The target is a colicin D immunity protein domain-containing protein from Snodgrassella, possibly just one domain of it: MLKDNEEITISGENLIDALSIIEFFLISFKNITRYYYDNVYPDIDRVGYEKEIARFIDNKHLIQELARLRAILSENFNDELGIDDMDDIERAMEKIKYWEKPGD

The starting design is a 92-residue minibinder: SGVKLSDEKLKKVVAEVTEEAKKQGISLDVKKITFEVVKEVPPEANERWDLRLQIRKQGYKVLEKEPEYSKLPDESKKKIVNRLVNSIADAQ

Structure prediction before any mutation:
């Protein structure tokens, strides 16, 4: 890890923006889950839960907001490539296994 | 795709990766491999580190289907993939 990336300075304003994205989705998903699960488990309204989750993801632009959160958190990293031809974030994230569509 | 390659940039990518494959003792259809890799890079990979990560993951996936590549030592495999990632990312 580059010396510059051992500690990252982020403005309080940018950090609050990142926290706002996290807080909104964290609490909203918790509220949806509690509504559909805590009141009716094991006979939950599964169809209603599934529809509400899908609508919430689409209507609140979760993908776009996650991309914005990613940008905020990455912004101040030094992206100089190491001897292995990776920057520090790329190297750290290499282990992620994404969901993949069923085979072609 | 999150990757854009003009014909001129594609020729440079092909030349650089072909040379690296030759150094590792194999022959690859680099133009075909490059198209297969870039078509699967999502447009959401718009941070430099994520673009490079996606090219690398697709690079390994596509290259492991090539019999000459799959037989290489891990170090040689990494050199070819690193060249592919660097050549494509530098073309952006």
């Amino acid at each position: 890890m580059l010396k510059d990336n051992e500690e990252i300075t982020i403005s309080g304003e940018n950090l609050i923006d990142a926290l706002s994205i996290i807080e909104f989705f964290l609490i909203s998903f918790k509220n949806i889950t509690r509504y559909y699960y805590d009141n009716v488990y094991p006979d939950i309204d599964r169809v209603g839960y599934e529809k509400e989750i899908a609508r919430f993801i689409d209507n609140k632009h979760l993908i776009q907001e996650l991309a914005r959160l990613r940008a905020i958190l990455s912004e101040n990293f030094n992206d100089e490539l190491g001897i292995d031809d990776m920057d520090d974030i790329e190297r750290a994230m290499e282990k992620i296994k994404y969901w993949e569509k069923p085979g072609d | 795709s999150g990757v854009k390659l003009s014909d001129e940039k594609l020729k440079k990518v092909v030349a650089e990766v072909t040379e690296e494959a030759k150094k590792q003792g194999i022959s690859l259809d680099v133009k075909k491999i490059t198209f297969e890799v870039v078509k699967e890079v999502p447009p959401e990979a718009n941070e430099r580190w994520d673009l490079r990560l996606q090219i690398r993951k697709q690079g390994y996936k596509v290259l492991e289907k090539e019999p000459e590549y799959s037989k290489l030592p891990d170090e040689s495999k990494k050199k070819i993939v690193n060249r592919l990632v660097n050549s494509i990312a530098d073309a952006q």

The target site combines helical residues, including Arg70, Ile89, Glu90 and Met93, with an acidic loop around Asp85 and another loop bearing Tyr98. The binder meets it mainly through helix 3 and the preceding loop. All structures and binding outcomes here come from evaluating computed models, not from measurement. Each design makes swaps in the best binder so far, called the reference.

Problem: Binder Arg52, in helix 3, touches target Leu81, hydrogen-bonds to Asp85's backbone and pairs with Glu90. Binder Lys57 reaches target Tyr98 and the Glu94 and Ile96 backbones, while Asn86, in binder helix 5, grazes target Leu81 and Asp85. What does R52E/K57I/N86Y do?

Solution: Predicted binding is far weaker, and no reliable pose emerges. Glutamate may repel the acidic surface, and isoleucine cannot make lysine's hydrogen bonds, but no single swap can be blamed.

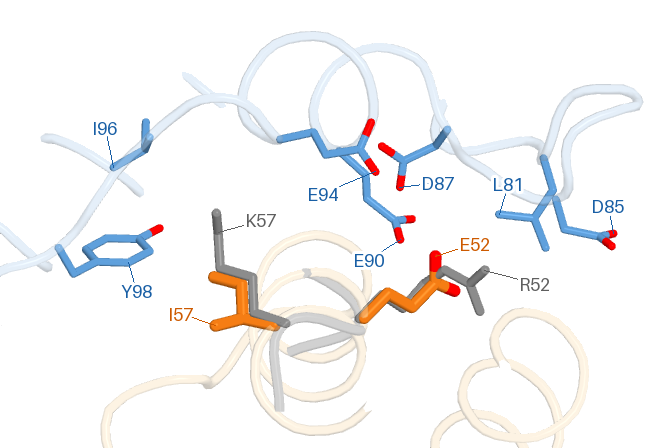
K57I/R52E overlaid on the reference pose near target Asp85, Glu90 and Tyr98, with old side chains gray, new ones orange and target residues blue. These views use one predicted model apiece and draw its polar contacts as dashes; the text follows the consensus of the predictions, so the two can differ.

Problem: Binder Glu66, in a loop, and Glu68, in helix 4, have no lasting target contacts; Asn82, in helix 5, rests against target Asp85. How does E66S/E68A/N82R fare?

Solution: This design is predicted to bind much worse. Its placement is uncertain, so contacts cannot explain the loss, however attractive arginine looks beside an acidic loop.

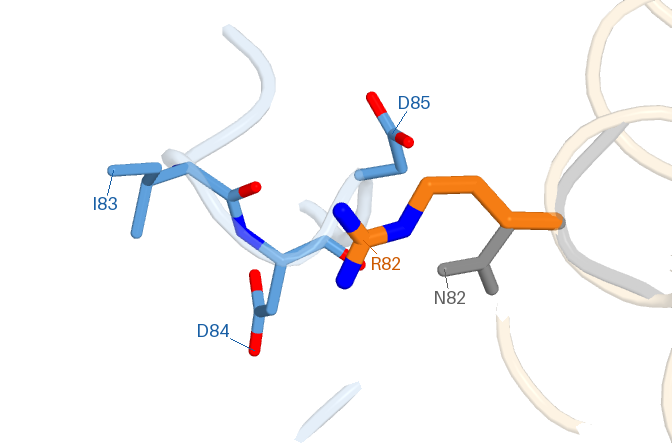
N82R overlaid on the reference pose near target Ile83, Asp84 and Asp85.

Problem: Binder loop residue Glu44 hydrogen-bonds through its backbone to target Arg70. What follows from E44W?

Solution: The predicted effect is negative. Tryptophan could in principle keep a backbone bond, and without a dependable pose the cause remains open.

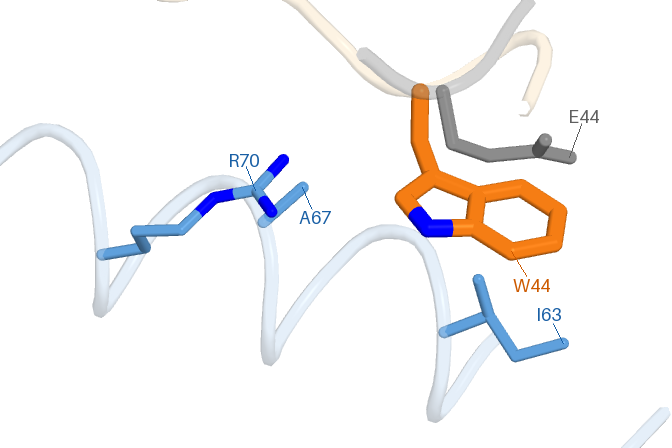
E44W beside target Ile63, Ala67 and Arg70.

Problem: In the same binder loop, Glu47 lies against target Arg70 and Ala71. What happens with E47L?

Solution: Predicted binding is weaker. The model cannot place this binder reliably, though removing a negative charge near target Arg70 is a plausible cost.

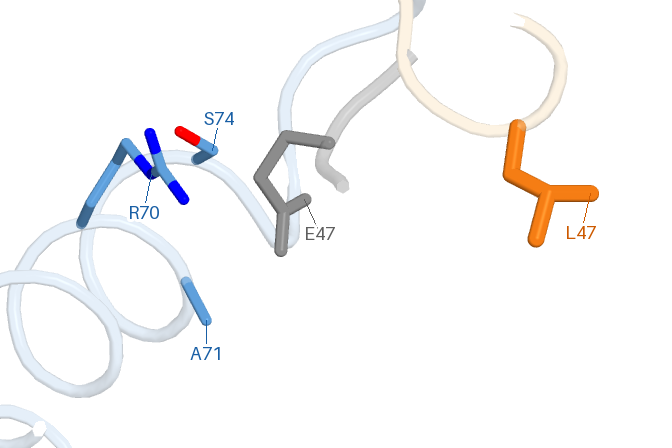
E47L overlaid on the reference pose near target Arg70, Ala71 and Ser74.

Problem: Gln54, in binder helix 3, both hydrogen-bonds to and leans on target Tyr98. How does Q54H compare?

Solution: Predicted binding is about the same, so the starting design remains the reference. Histidine keeps the packing without the hydrogen bond, and binder Trp49 gains packing against target Ser74. These changes may roughly cancel.

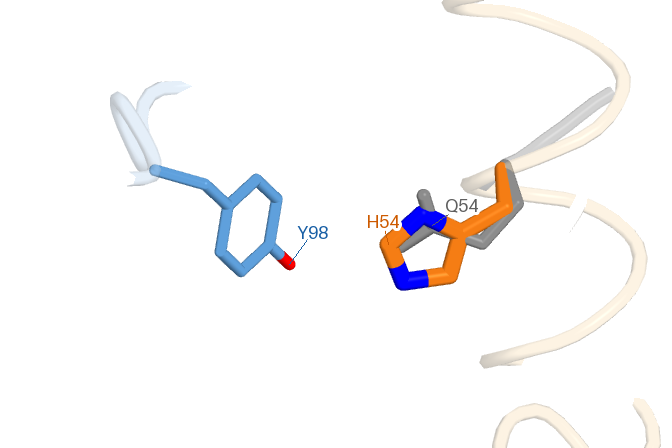
Q54H beside target Tyr98.

Problem: Asn86, in binder helix 5, only brushes target Leu81 and Asp85. What does N86D do?

Solution: The predicted effect is positive, and N86D is carried forward. The new aspartate sits near the like charge of target Asp85, yet binder Arg52 and Arg56 gain salt bridges to that target residue. Binder Leu53 also gains contact with target Glu90, while binder Arg48 loses its bridge to target Asp87 and binder Gln54 its packing on target Tyr98. The aspartate may help position Arg52 and Arg56 of the binder, outweighing the repulsion.

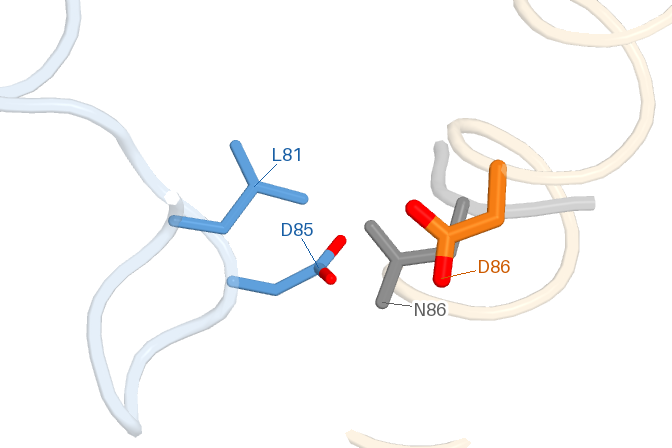
N86D beside target Leu81 and Asp85.

Problem: Binder Lys57 now rests on target Tyr98, binder Tyr60 in helix 3 has no steady partner, and binder Asn82 touches target Asp85. What comes of K57R/Y60K/N82S?

Solution: Predicted binding is much weaker than for the reference. With no trustworthy pose, the contributions of these swaps cannot be separated.

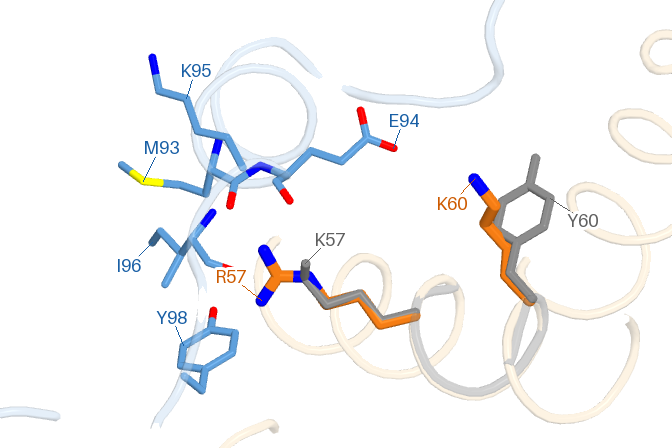
K57R/Y60K overlaid on the reference pose near target Glu94, Ile96 and Tyr98.

Problem: With N86D present, binder Gln54 holds target Tyr98 by a hydrogen bond alone. What does Q54H do here?

Solution: The design is predicted to bind better and becomes the reference. Histidine packs against the tyrosine, although binder Leu53 loses contact with target Glu94. Earlier, histidine merely preserved existing packing; here its ring restores lost packing, which may explain the difference.

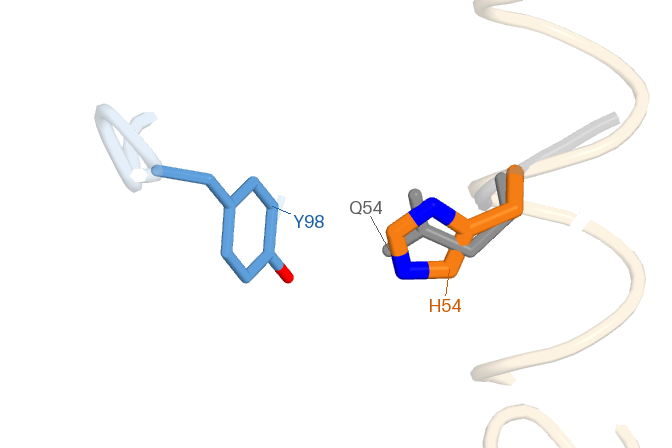
Q54H beside target Tyr98.

Problem: Asn82, in binder helix 5, still lies against target Asp85. What is the effect of N82S alone?

Solution: The predicted effect is roughly neutral, and the swap is not kept. Serine makes the same contact, suggesting that either small polar residue serves, and that N82S alone probably does not explain the K57R/Y60K/N82S result.

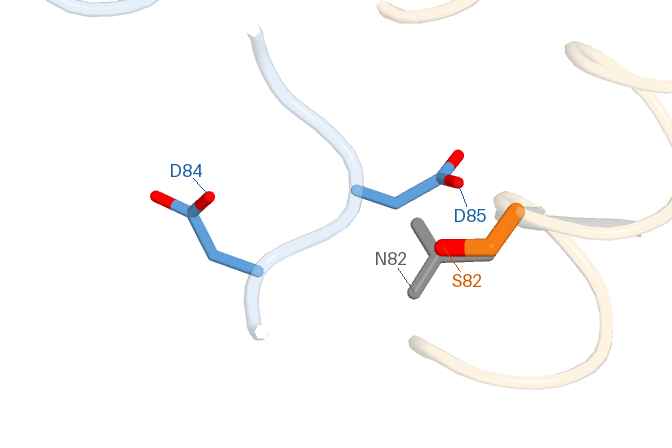
N82S beside target Asp84 and Asp85.

Problem: Binder Glu44 now touches target Ile63 besides bonding to Arg70. In binder helix 3, Asp50 and Lys57 form salt bridges with target Arg70 and Glu100, respectively. How does E44W/D50V/K57R fare?

Solution: Predicted binding is stronger, and all three swaps enter the reference. Tryptophan keeps the old contacts, valine packs against target Arg70, and arginine trades target Glu100 for Tyr98 packing and hydrogen bonds to the Glu94 and Ile96 backbones. Binder Glu47 takes over the bridge to target Arg70 and bonds to Ala71's backbone, while binder Arg48 gains contact with target Leu81. This rearrangement may underlie the gain, but no swap earns individual credit. E44W's earlier negative result suggests that context matters.

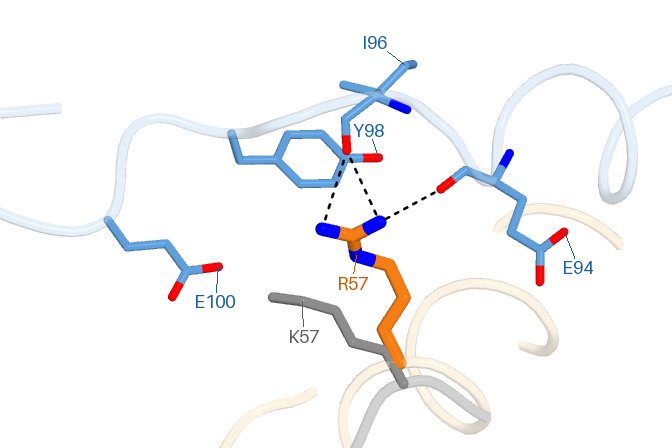
K57R beside target Glu94, Ile96, Tyr98 and Glu100.

Problem: Binder Val50 sits against target Arg70. What happens with V50L?

Solution: The predicted effect is strongly negative. Leucine keeps that contact, but binder Glu47 loses its salt bridge and hydrogen bond, and binder Trp44 leaves target Ile63. New hydrogen bonds from binder Asn46 and Arg57, to target Arg70 and the Met93 backbone respectively, do not compensate. The larger side chain may displace the binder's loop.

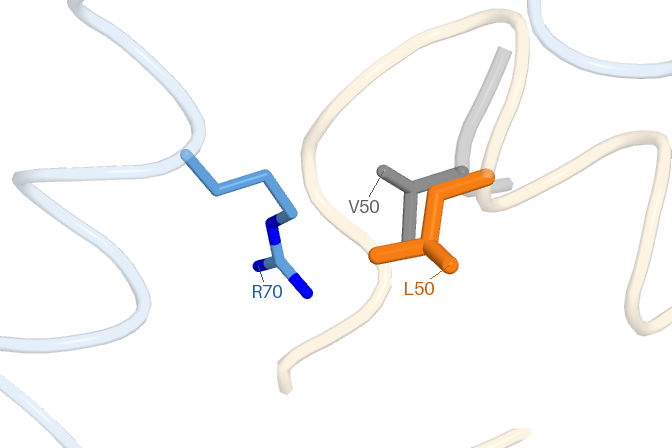
V50L beside target Arg70.

Problem: Trp49, in binder helix 3, nestles among target Arg70, Ser74, Ile89 and Met93, hydrogen-bonding to the serine. What does W49V do?

Solution: This design is predicted to bind far worse. Valine loses the hydrogen bond and no longer reaches target Met93. Binder Glu47 also leaves target Ala71, and binder Arg48 loses its bond to the target Asp79 backbone. The large indole probably anchors its neighbours as well as covering nonpolar surface.

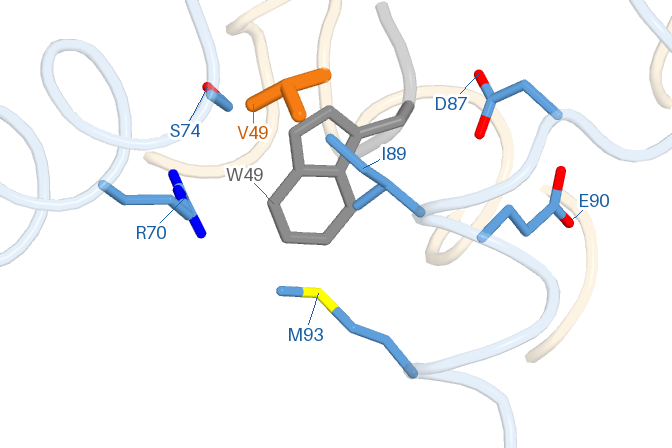
W49V among target Arg70, Ser74, Ile89 and Met93.

Problem: Binder Val50 offers target Arg70 a nonpolar contact. How does V50E compare?

Solution: Predicted binding is far weaker. Glutamate packs against the arginine and forms a salt bridge with it, but binder Glu47 loses its own bridge and its bond to target Ala71. The acids may compete, or, as with leucine, a longer side chain may disturb the loop.

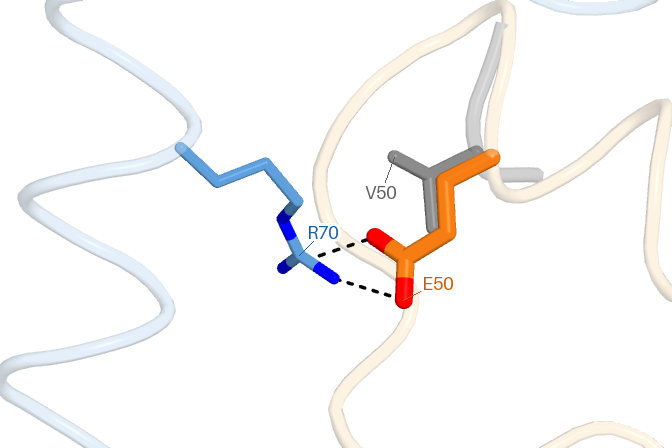
V50E beside target Arg70.

Problem: Arg57, in binder helix 3, bonds to the target Glu94 and Ile96 backbones and lies against Tyr98. What follows from R57L?

Solution: A large negative effect is predicted. Leucine retains the tyrosine contact but loses the hydrogen bonds, and binder Glu47 loses its bond to target Ala71. Packing alone seems insufficient.

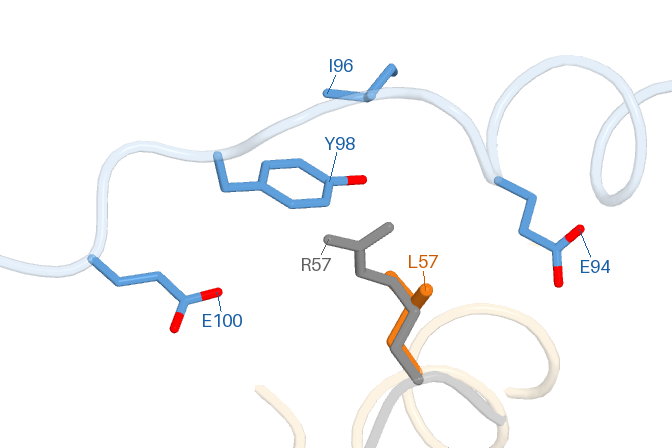
R57L beside target Glu94, Ile96 and Tyr98.

Problem: Given binder Arg57's same contacts with target Glu94, Ile96 and Tyr98, what does R57M do?

Solution: The design is predicted to bind much worse. Methionine touches the tyrosine but lacks the backbone bonds, with no contacts changing elsewhere. Since methionine is also long and flexible, arginine's hydrogen-bonding tip is the likely missing ingredient.

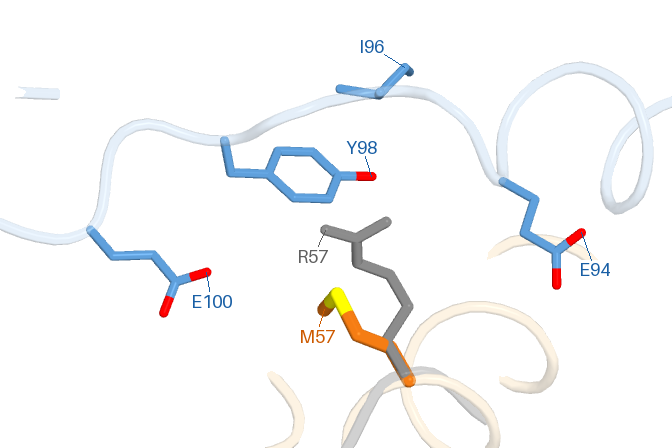
R57M beside target Glu94, Ile96 and Tyr98.

Problem: Leu53, in binder helix 3, presses against target Glu90, Met93 and Glu94. What comes of L53S?

Solution: Predicted binding is much weaker. Serine only grazes target Glu90, while binder Arg48 and His54 lose their packing against target Leu81 and Tyr98, respectively. A small polar residue probably leaves a central gap that loosens the surrounding interface.

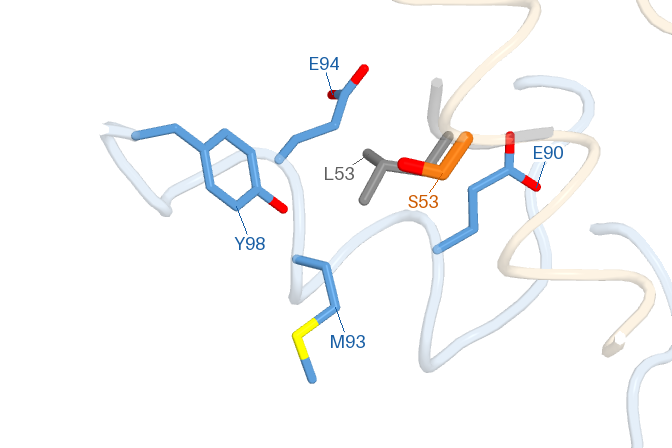
L53S beside target Glu90, Met93, Glu94 and Tyr98.

The best design overall carries E44W/D50V/Q54H/K57R/N86D, has a confidently modelled interface and is predicted to bind far better than the start: SGVKLSDEKLKKVVAEVTEEAKKQGISLDVKKITFEVVKEVPPWANERWVLRLHIRRQGYKVLEKEPEYSKLPDESKKKIVNRLVDSIADAQ

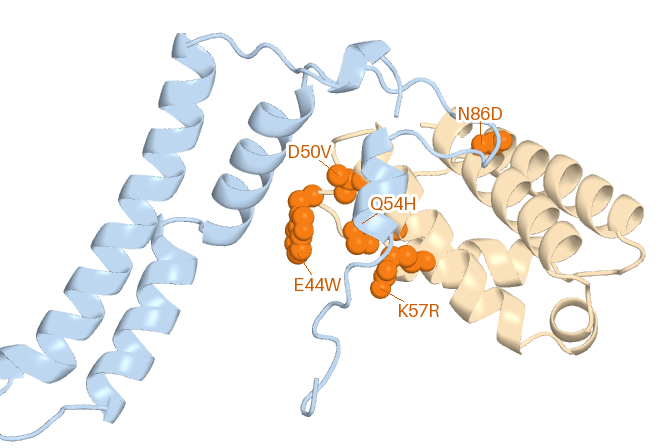
The final complex, with the target pale blue, the binder pale orange and side chains that differ from the start as orange spheres.

Against this target, the predictions favor a helix with a bulky nonpolar centre and polar flanks. Binder Trp49 and Leu53 cover the patch around target Ile89 and Met93. Binder Arg48, Arg52 and Arg56 supply positive charge for target Asp79, Asp85 and Glu90, perhaps helped by binder Asp86. Near target Tyr98, the models favor a histidine ring at binder position 54, given N86D, and a long hydrogen-bond donor at 57. Around target Arg70, they favor compact binder Val50, with binder Glu47 providing the salt bridge; binder Trp44 is supported only in combination. Binder position 82 accepts asparagine or serine.

The predictions argue against shrinking binder residues 49 or 53, placing leucine or glutamate at 50, making 47 or 57 nonpolar and, less certainly, reversing the charge at 52.